The target is the N-acetyltransferase GCN5 from Streptococcus.

Target sequence: MTIRPVTEDTVSAWAQLAARVWHSNSETLRQAFLAGQFPYEFLYWQGEDAVGFISLSLRQDYVEGSHNRPTAFLEGIYVLPNYRKQGLASAMVDYAKAWTRQQGLQQLASNCELANEVSQAFHQSLGFQEVSRTVHYLMDTAAD

Starting minibinder sequence: EEIFMSPRAQLLRAFLRLRDLRREARDSRGSEASPASRAALAEAARELEREFERAERGYDDDARRVEDLFRRAR

Backbone model:
Amino acid sequence: MTIRPVTEDTVSAWAQLAARVWHSNSETLRQAFLAGQFPYEFLYWQGEDAVGFISLSLRQDYVEGSHNRPTAFLEGIYVLPNYRKQGLASAMVDYAKAWTRQQGLQQLASNCELANEVSQAFHQSLGFQEVSRTVHYLMDTAAD
Amino acid sequence: EEIFMSPRAQLLRAFLRLRDLRREARDSRGSEASPASRAALAEAARELEREFERAERGYDDDARRVEDLFRRAR
């Protein structure tokens, strides 16, 4: 079992998995990868079968709690249903931590919606620590 | 759970879906999209708006960046 970067030789395998999550045509996703729109994609291989992927980024904009810019960022994880709860997501995050160090960075960041308790528990189980929540305010200035 | 997409990835998903539906509508026979294609485009636009609103509540600079791309694609 191995985790490896997506390449031109493996992009079709990635696109087929990504189409399950992105709800988009696999050919469209393959072309987007080749155009550089997904620069840090990694496949989890069991033998010759791609059974999951992890999507990473280097965010140049502000990331809450980060000490570095750019910041290594977890954008997504997918594991095929039959391979879930077997430690594959944890293995891909361990790979992402090593990848982060290879970029010369010390922190891997992520985020999710406040209402998404499943994703919050998932991040905690992977070893992420919550560092911030943000409250947003609006005022209507129309006369009434 | 071993499925996760960041708010930025969700917005990008909605943008890619909308772009694909617009291309399909343009590539259909004739100059105008069918009623079914227009309905699918409207649903994709509503989905994009919901995802964008969710990202704005998260105070996510990614929503602004994706919004700019969407506006340019008009």

All structures and effects on binding described here are predictions from computer-generated interfaces, and none has been measured.

## Step 1: Position 7

Carrying asparagine in place of Pro7, the binder is predicted to bind worse than its parent, the best design so far, which here is the starting sequence. Pro7 opens the binder's first helix and rests against the target's Asn111, Cys112 and Glu113. The variant cannot be placed on the target with confidence, perhaps because proline's ring holds the backbone in a useful shape. Pro7 stays.

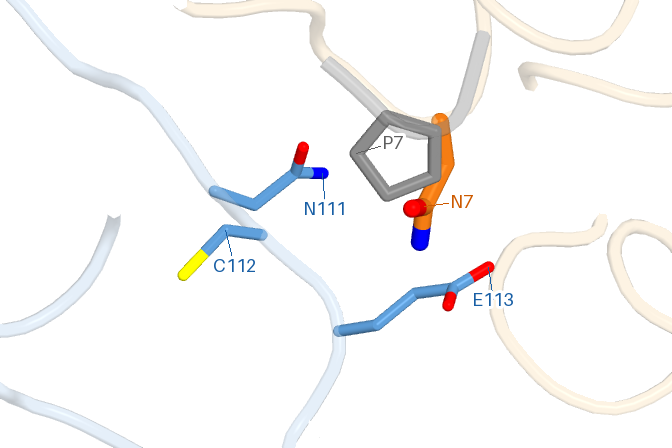
Asparagine (orange) in place of Pro7 (gray), with target residues Asn111, Cys112 and Glu113 in blue. Only one of the repeated predictions is pictured each time, with dashes for its possible hydrogen bonds; some don't hold up in repeat predictions, and the text doesn't count them.

## Step 2: Positions 4, 52 and 58

With valine in place of Phe4, tryptophan in place of Phe52 and arginine in place of Gly58, predicted affinity is higher than the parent's. Phe4, on the binder's short strand, lies against target residues Leu74, Glu75, Gly76, Phe122 and His123. Of these, valine retains only Phe122, but the backbone hydrogen bond to the target's Ile77 survives.

In the second helix, position 52 makes no lasting contact before or after, while Arg58 grazes the target's Glu113, whose hydrogen bond passes from the binder's Gln10 to its Tyr59. These contacts do not clearly explain the gain. All three swaps are carried forward.

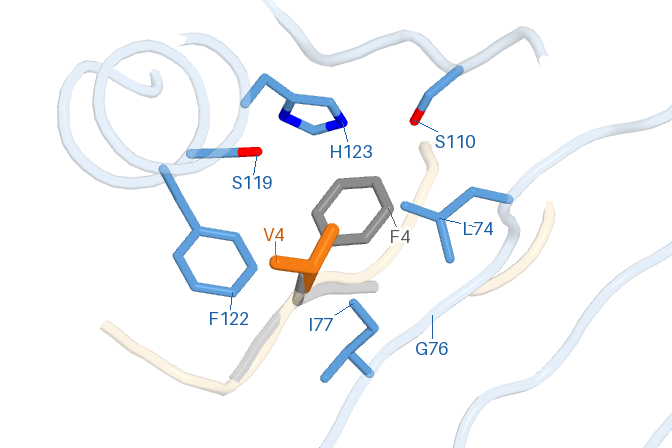
Valine in place of Phe4, among target residues including Leu74, Ile77, Phe122 and His123.

## Step 3: Positions 5, 7 and 9

Leucine in place of Met5, arginine in place of Pro7 and valine in place of Ala9 together seem to hurt predicted binding severely. In the parent, Met5 covers the target's Val21 and Trp22, Ala9 meets the same tryptophan, and Pro7 touches the target's Asn111 and Cys112. No reliable complex emerges for the variant, which is dropped. Reshaping the junction of strand and helix may spoil the fit, though no single swap can be blamed.

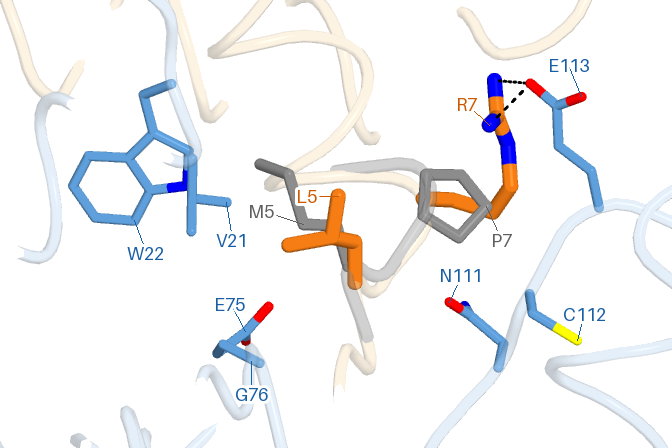
Leucine in place of Met5 and arginine in place of Pro7, near the target's Val21, Trp22, Asn111 and Cys112.

## Step 4: Positions 2 and 70

Given glutamine in place of Glu2 and leucine in place of Phe70, the variant is expected to fall far short of the parent in binding. Glu2 lies against the target's Val79 and Arg84 and hydrogen bonds to the backbones of Val79 and Lys85. Phe70, in the binder's third helix, leans on the target's Gln37. The variant's position is uncertain, so lost charge beside Arg84 and lost aromatic surface are only possible causes. Neither swap is kept.

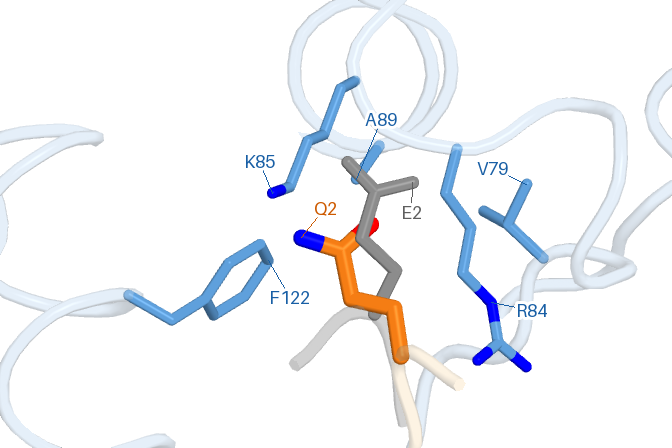
Glutamine in place of Glu2, with the target's Val79, Arg84 and Lys85.

## Step 5: Positions 1, 9, 13 and 20

In silico, tyrosine in place of Glu1, lysine in place of both Ala9 and Arg13, and glutamate in place of Asp20 should lower affinity sharply. Glu1 only skims the target, but the others line the binding face of the first helix. Ala9 and Arg13 meet the target's Trp22, and Asp20 hydrogen bonds to its Ser24, Thr28 and Asn25 backbone. Longer side chains at 9 and 20 might disturb these contacts, but there is no dependable model of the variant to show it. The parent stands.

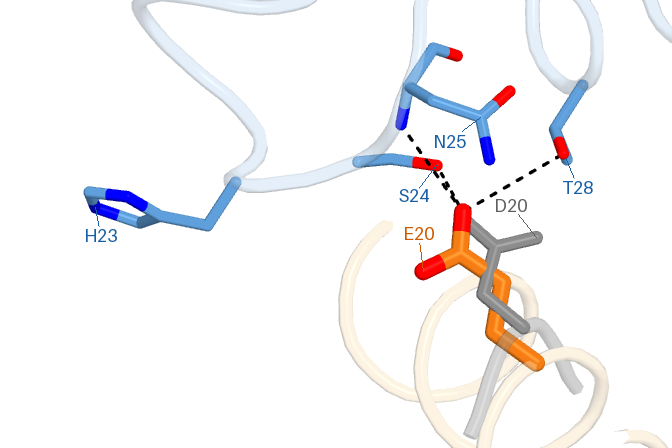
Glutamate in place of Asp20, beside the target's His23, Ser24, Asn25 and Thr28.

## Step 6: Positions 4 and 7

Histidine in place of Val4, with aspartate in place of Pro7, appears to impair modelled binding. Histidine keeps valine's contacts, reaches the target's Leu74 and His123, and hydrogen bonds to its Ser110 and Ser119. Aspartate forms a salt bridge with the target's Arg59 and hydrogen bonds to its Asn111. The binder's Tyr59, however, loses its bond to the target's Glu113. The new polar contacts may not repay the cost of shedding water and giving up proline's rigidity. Both swaps are discarded.

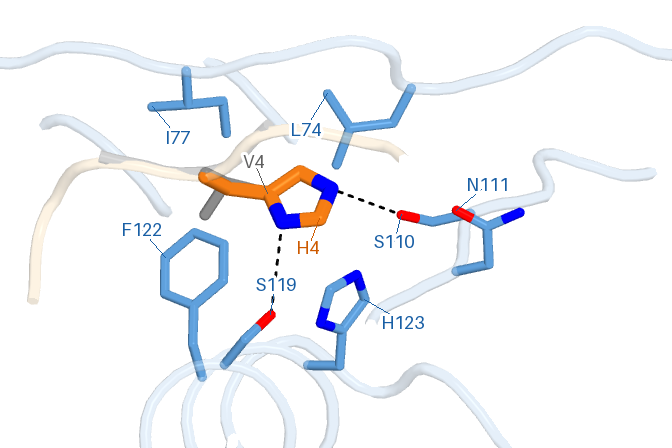
Histidine in place of Val4, with the target's Leu74, Ser110, Ser119, Phe122 and His123.

## Step 7: Position 7

Carrying only asparagine in place of Pro7, the binder is predicted to bind far worse than the current parent. Proline sits against the target's Asn111 and Cys112, whereas the variant again finds no convincing placement. The preference for proline thus outlasts the swaps of step 2, and it is retained.

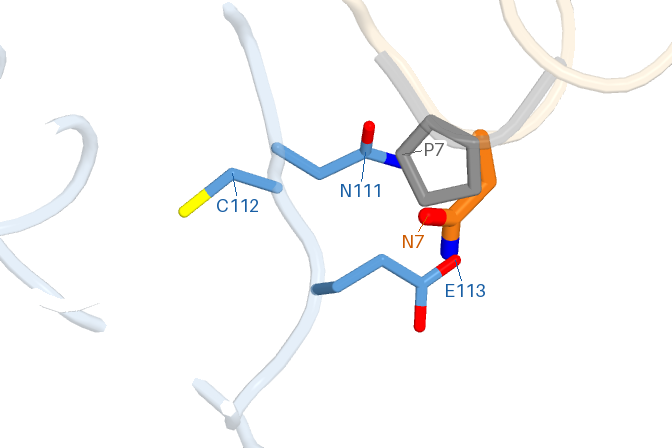
Asparagine in place of Pro7, near the target's Asn111, Cys112 and Glu113.

## Step 8: Positions 1, 3, 13 and 69

With lysine in place of Glu1, leucine in place of Ile3, tyrosine in place of Arg13 and arginine in place of Leu69, computed affinity is higher than the parent's. Arg13 touches the target's Trp22 and His23 and bonds to its Val21 backbone. Tyrosine instead settles among target residues Ala18, Trp22, Leu29 and Phe38, a hydrophobic patch that plausibly suits a ring better than a charge. Arg69 hydrogen bonds to the side chain and backbone of the target's Gln37, which leucine hardly reaches.

Elsewhere the interface loosens. Lys1 has no lasting partner, position 3 leaves the target's Tyr78, Glu2 loses its backbone bond to the target's Val79, and Pro7 draws away from the target. Tyr13 and Arg69 are therefore the likelier contributors, although neither is isolated. All four swaps enter the parent.

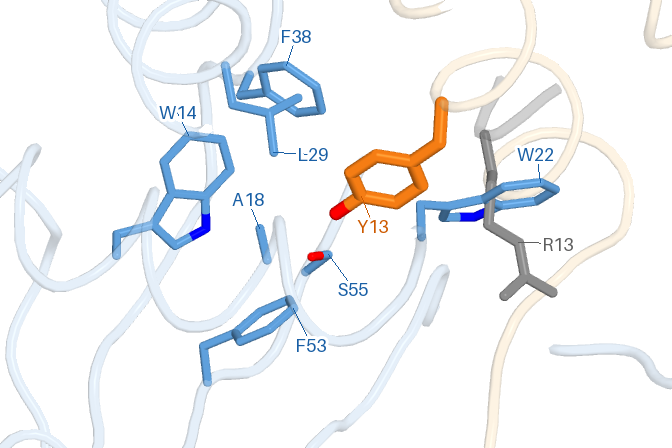
Tyrosine in place of Arg13, among target residues including Ala18, Trp22, Leu29 and Phe38.

## Step 9: Position 72

Alanine in place of Arg72 seems to matter little for predicted binding. Neither side chain engages the target from this loop near the binder's C-terminus, which fits the result. The parent keeps arginine.

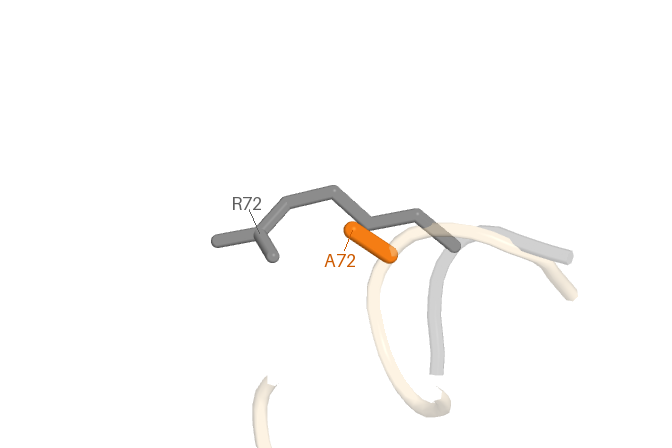
Alanine in place of Arg72, with no target residue close enough to be drawn.

## Step 10: Positions 2, 3, 7 and 65

Given leucine in place of Glu2, phenylalanine in place of Leu3, glycine in place of Pro7 and lysine in place of Arg65, the variant is expected to bind much more weakly than the parent. Glu2 forms a salt bridge with the target's Arg84, and Arg65 with the target's Asp61, while Leu3 and Pro7 make only glancing contact. The variant has no trustworthy bound structure. Leucine cannot pair with a charge and glycine loosens the backbone, so either could contribute. The set is rejected.

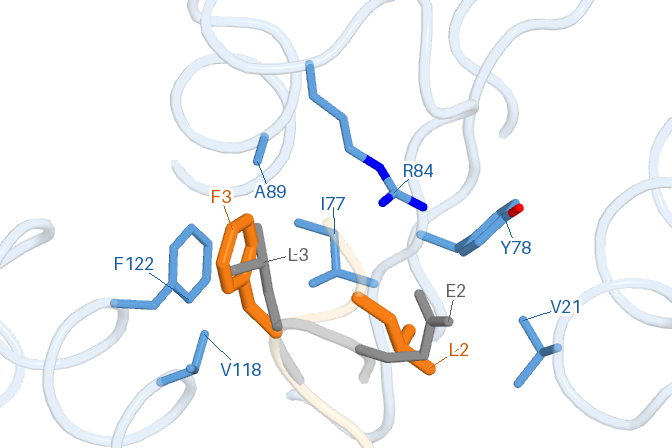
Phenylalanine in place of Leu3 and leucine in place of Glu2, near the target's Ile77, Tyr78 and Arg84.

## Step 11: Positions 1 and 6

In silico, glutamate in place of Lys1 and leucine in place of Ser6 should greatly lower affinity. Lys1 has no stable partner, but Ser6 hydrogen bonds to both the backbone and the side chain of the target's Glu75. Leucine is bulkier and lacks a hydroxyl, making it the likelier cause, although the variant cannot be positioned reliably. Neither swap is adopted.

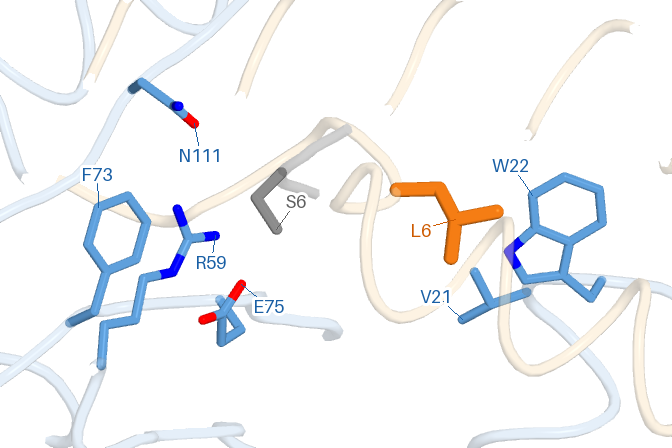
Leucine in place of Ser6, with the variant laid onto the parent's pose, near the target's Arg59, Phe73 and Glu75.

## Step 12: Position 51

Arginine in place of Glu51 appears to leave modelled binding about the same. Neither residue holds a contact with the target from this site in the second helix, which may be why reversing the charge is tolerated. Glu51 remains.

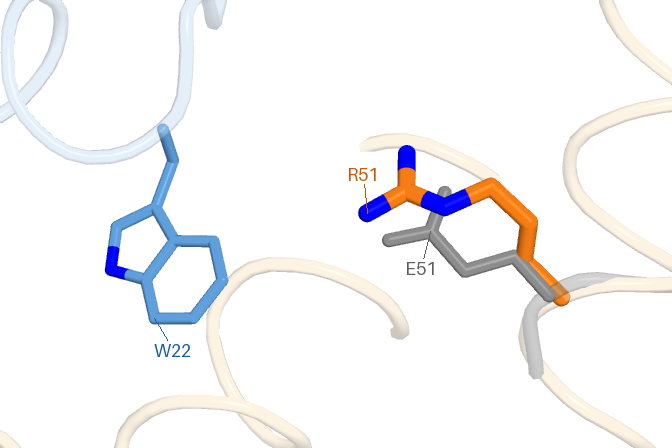
Arginine in place of Glu51, with the target's Trp22.

## Step 13: Position 14

Carrying isoleucine in place of Ala14, the binder is predicted to bind better than the parent. Neither residue touches the target consistently at this stage, yet the binder's Glu2 now meets the target's Phe122, and its Arg17 the target's Asn25. The benefit may be indirect, with the larger hydrophobic side chain adjusting how the first helix sits. Ile14 is carried forward.

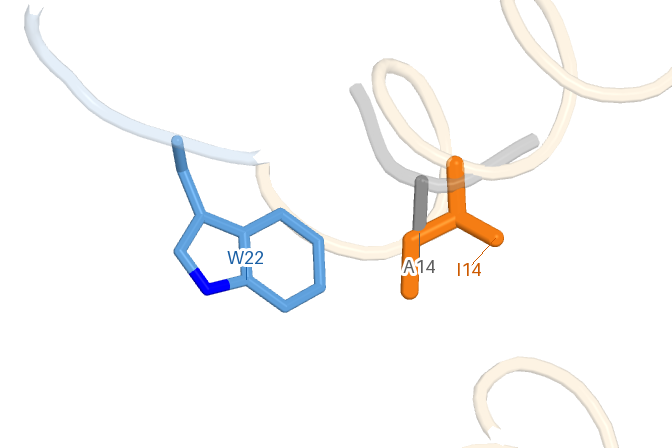
Isoleucine in place of Ala14, with the target's Trp22.

## Step 14: Positions 8 and 51

With glutamine in place of Arg8 and arginine in place of Glu51, predicted affinity is lower than the parent's. Arg8, in the first helix, forms a salt bridge with the target's Asp61 despite lying against the like-charged Arg59. Glutamine still touches Arg59 but forfeits the bridge, which may be worth more than the repulsion it relieves.

The swap at 51 cannot be assumed harmless from step 12, because in this parent Glu51 hydrogen bonds to the target's His23, and arginine does not. The binder's Glu2 also leaves the target's Phe122. The parent is unchanged.

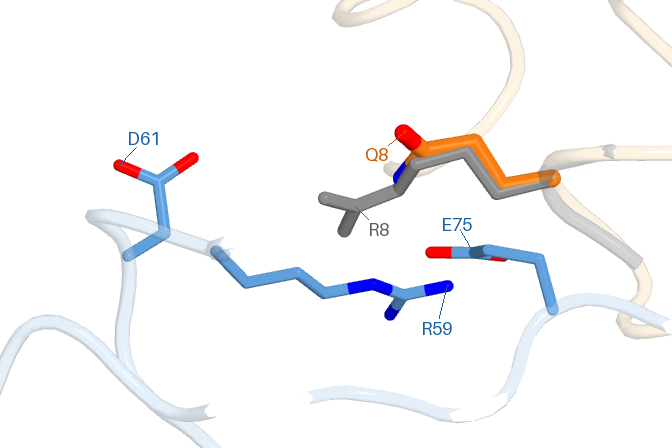
Glutamine in place of Arg8, with the target's Arg59, Asp61 and Glu75.

## Step 15: Positions 44 and 59

Leucine in place of Ala44 and histidine in place of Tyr59 together seem to help predicted binding. Position 44, in the second helix, has no persistent target contact in either form. In the following loop, histidine lies against the target's Glu113 and hydrogen bonds to it, just as tyrosine does. The contacts leave the gain unexplained, and both swaps are kept.

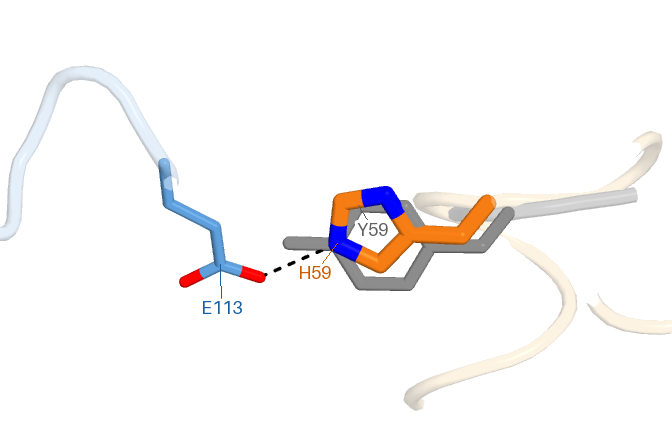
Histidine in place of Tyr59, beside the target's Glu113.

## Step 16: Positions 2, 3, 14 and 58

Given glutamine in place of Glu2, methionine in place of Leu3, asparagine in place of Ile14 and leucine in place of Arg58, the variant is expected to fall far below the parent in affinity. In this parent, Glu2 touches the target's Arg84, Leu3 its Val21 and Tyr78, and Ile14 its Trp22, while Arg58 forms a salt bridge with its Glu113. The variant yields no credible complex, possibly because it sheds complementary charges and hydrophobic packing at once. It is set aside.

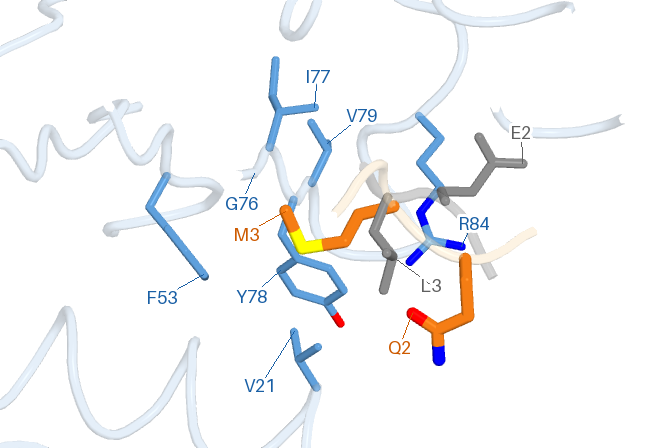
Glutamine in place of Glu2 and methionine in place of Leu3, near the target's Val21, Tyr78 and Arg84.

## Step 17: Positions 13, 20 and 51

In silico, glutamine in place of Tyr13, lysine in place of Asp20 and glutamine in place of Glu51 should reduce affinity steeply. Tyr13 occupies the hydrophobic patch, Asp20 hydrogen bonds to the target's Thr28, and Glu51 now rests on the target's Trp22. How the variant would sit is unclear, but glutamine probably replaces a ring poorly, and lysine cannot accept a hydrogen bond as aspartate can. None of the swaps is retained.

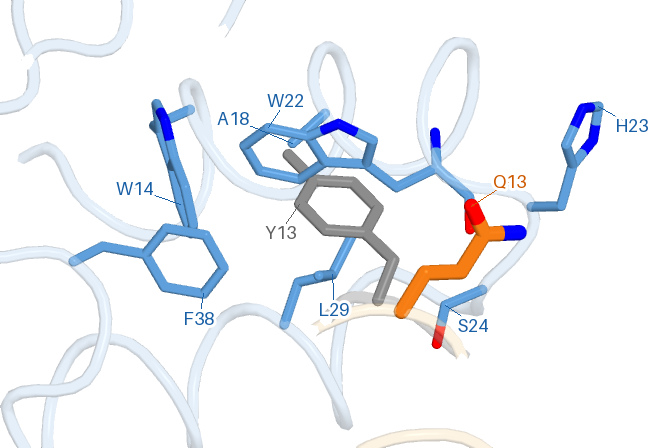
Glutamine in place of Tyr13, among target residues including Ala18, Trp22, Leu29 and Phe38.

## Step 18: Position 7

Asparagine in place of Pro7 appears to impair modelled binding severely. Proline now only brushes the target's Asn111 and Glu113, yet the variant still has no well-defined placement. So large a loss from so light a contact suggests that proline chiefly shapes the backbone. It stays.

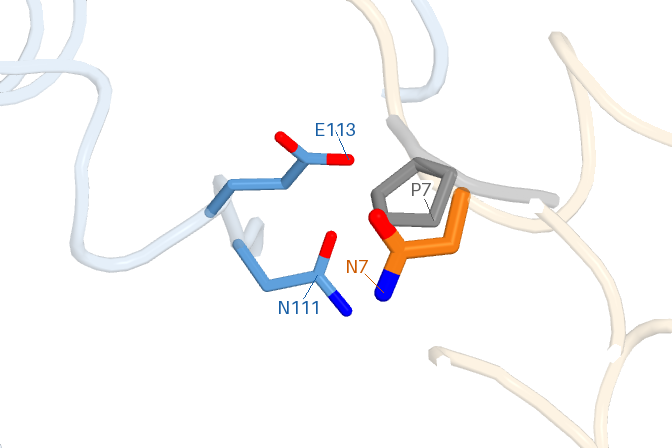
Asparagine in place of Pro7, with the target's Asn111 and Glu113.

## The resulting design

The best design overall is that of step 15. It is predicted to bind far better than the starting minibinder, and its interface is modelled with confidence.

Final sequence: KELVMSPRAQLLYIFLRLRDLRREARDSRGSEASPASRAALAELARELEREWERAERRHDDDARRVEDRFRRAR

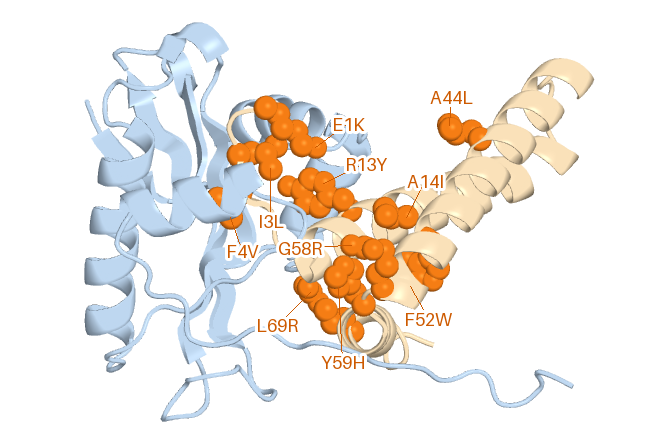
The whole final complex, with the target pale blue, the binder pale orange and side chains that differ from the start as orange spheres.

The predictions favor a short binder strand whose backbone pairs with the target's Ile77 through position 4, followed by a small hydrogen-bonding residue, Ser6, at the target's Glu75. The strand's side chains are hydrophobic: Leu3 and Met5 cover the target's Val21, Trp22 and Tyr78, and Val4 suffices against its Leu74, Phe122 and His123. Proline at 7 is the best-supported preference, since every variant lacking it fares worse.

Along the first helix, the favored design presents an aromatic residue at 13 and aliphatic residues at 12, 14 and 16 to the surface around the target's Trp22 and Phe38. Only Ile14 is shown to help on its own. Polar partners complete the interface, with binder Arg8 and Arg65 at target Asp61, binder Arg58 and His59 at target Glu113, binder Arg69 at target Gln37, binder Asp20 at target Thr28, and binder Glu2 beside target Arg84.

The predictions argue against replacing Pro7 and, less certainly because those swaps come in groups, against bulk at 6, small polar amides at 13 or 14, and removing the charges at 2, 8, 20 or 58. Extra hydrogen bonds alone are no assurance of better predicted binding.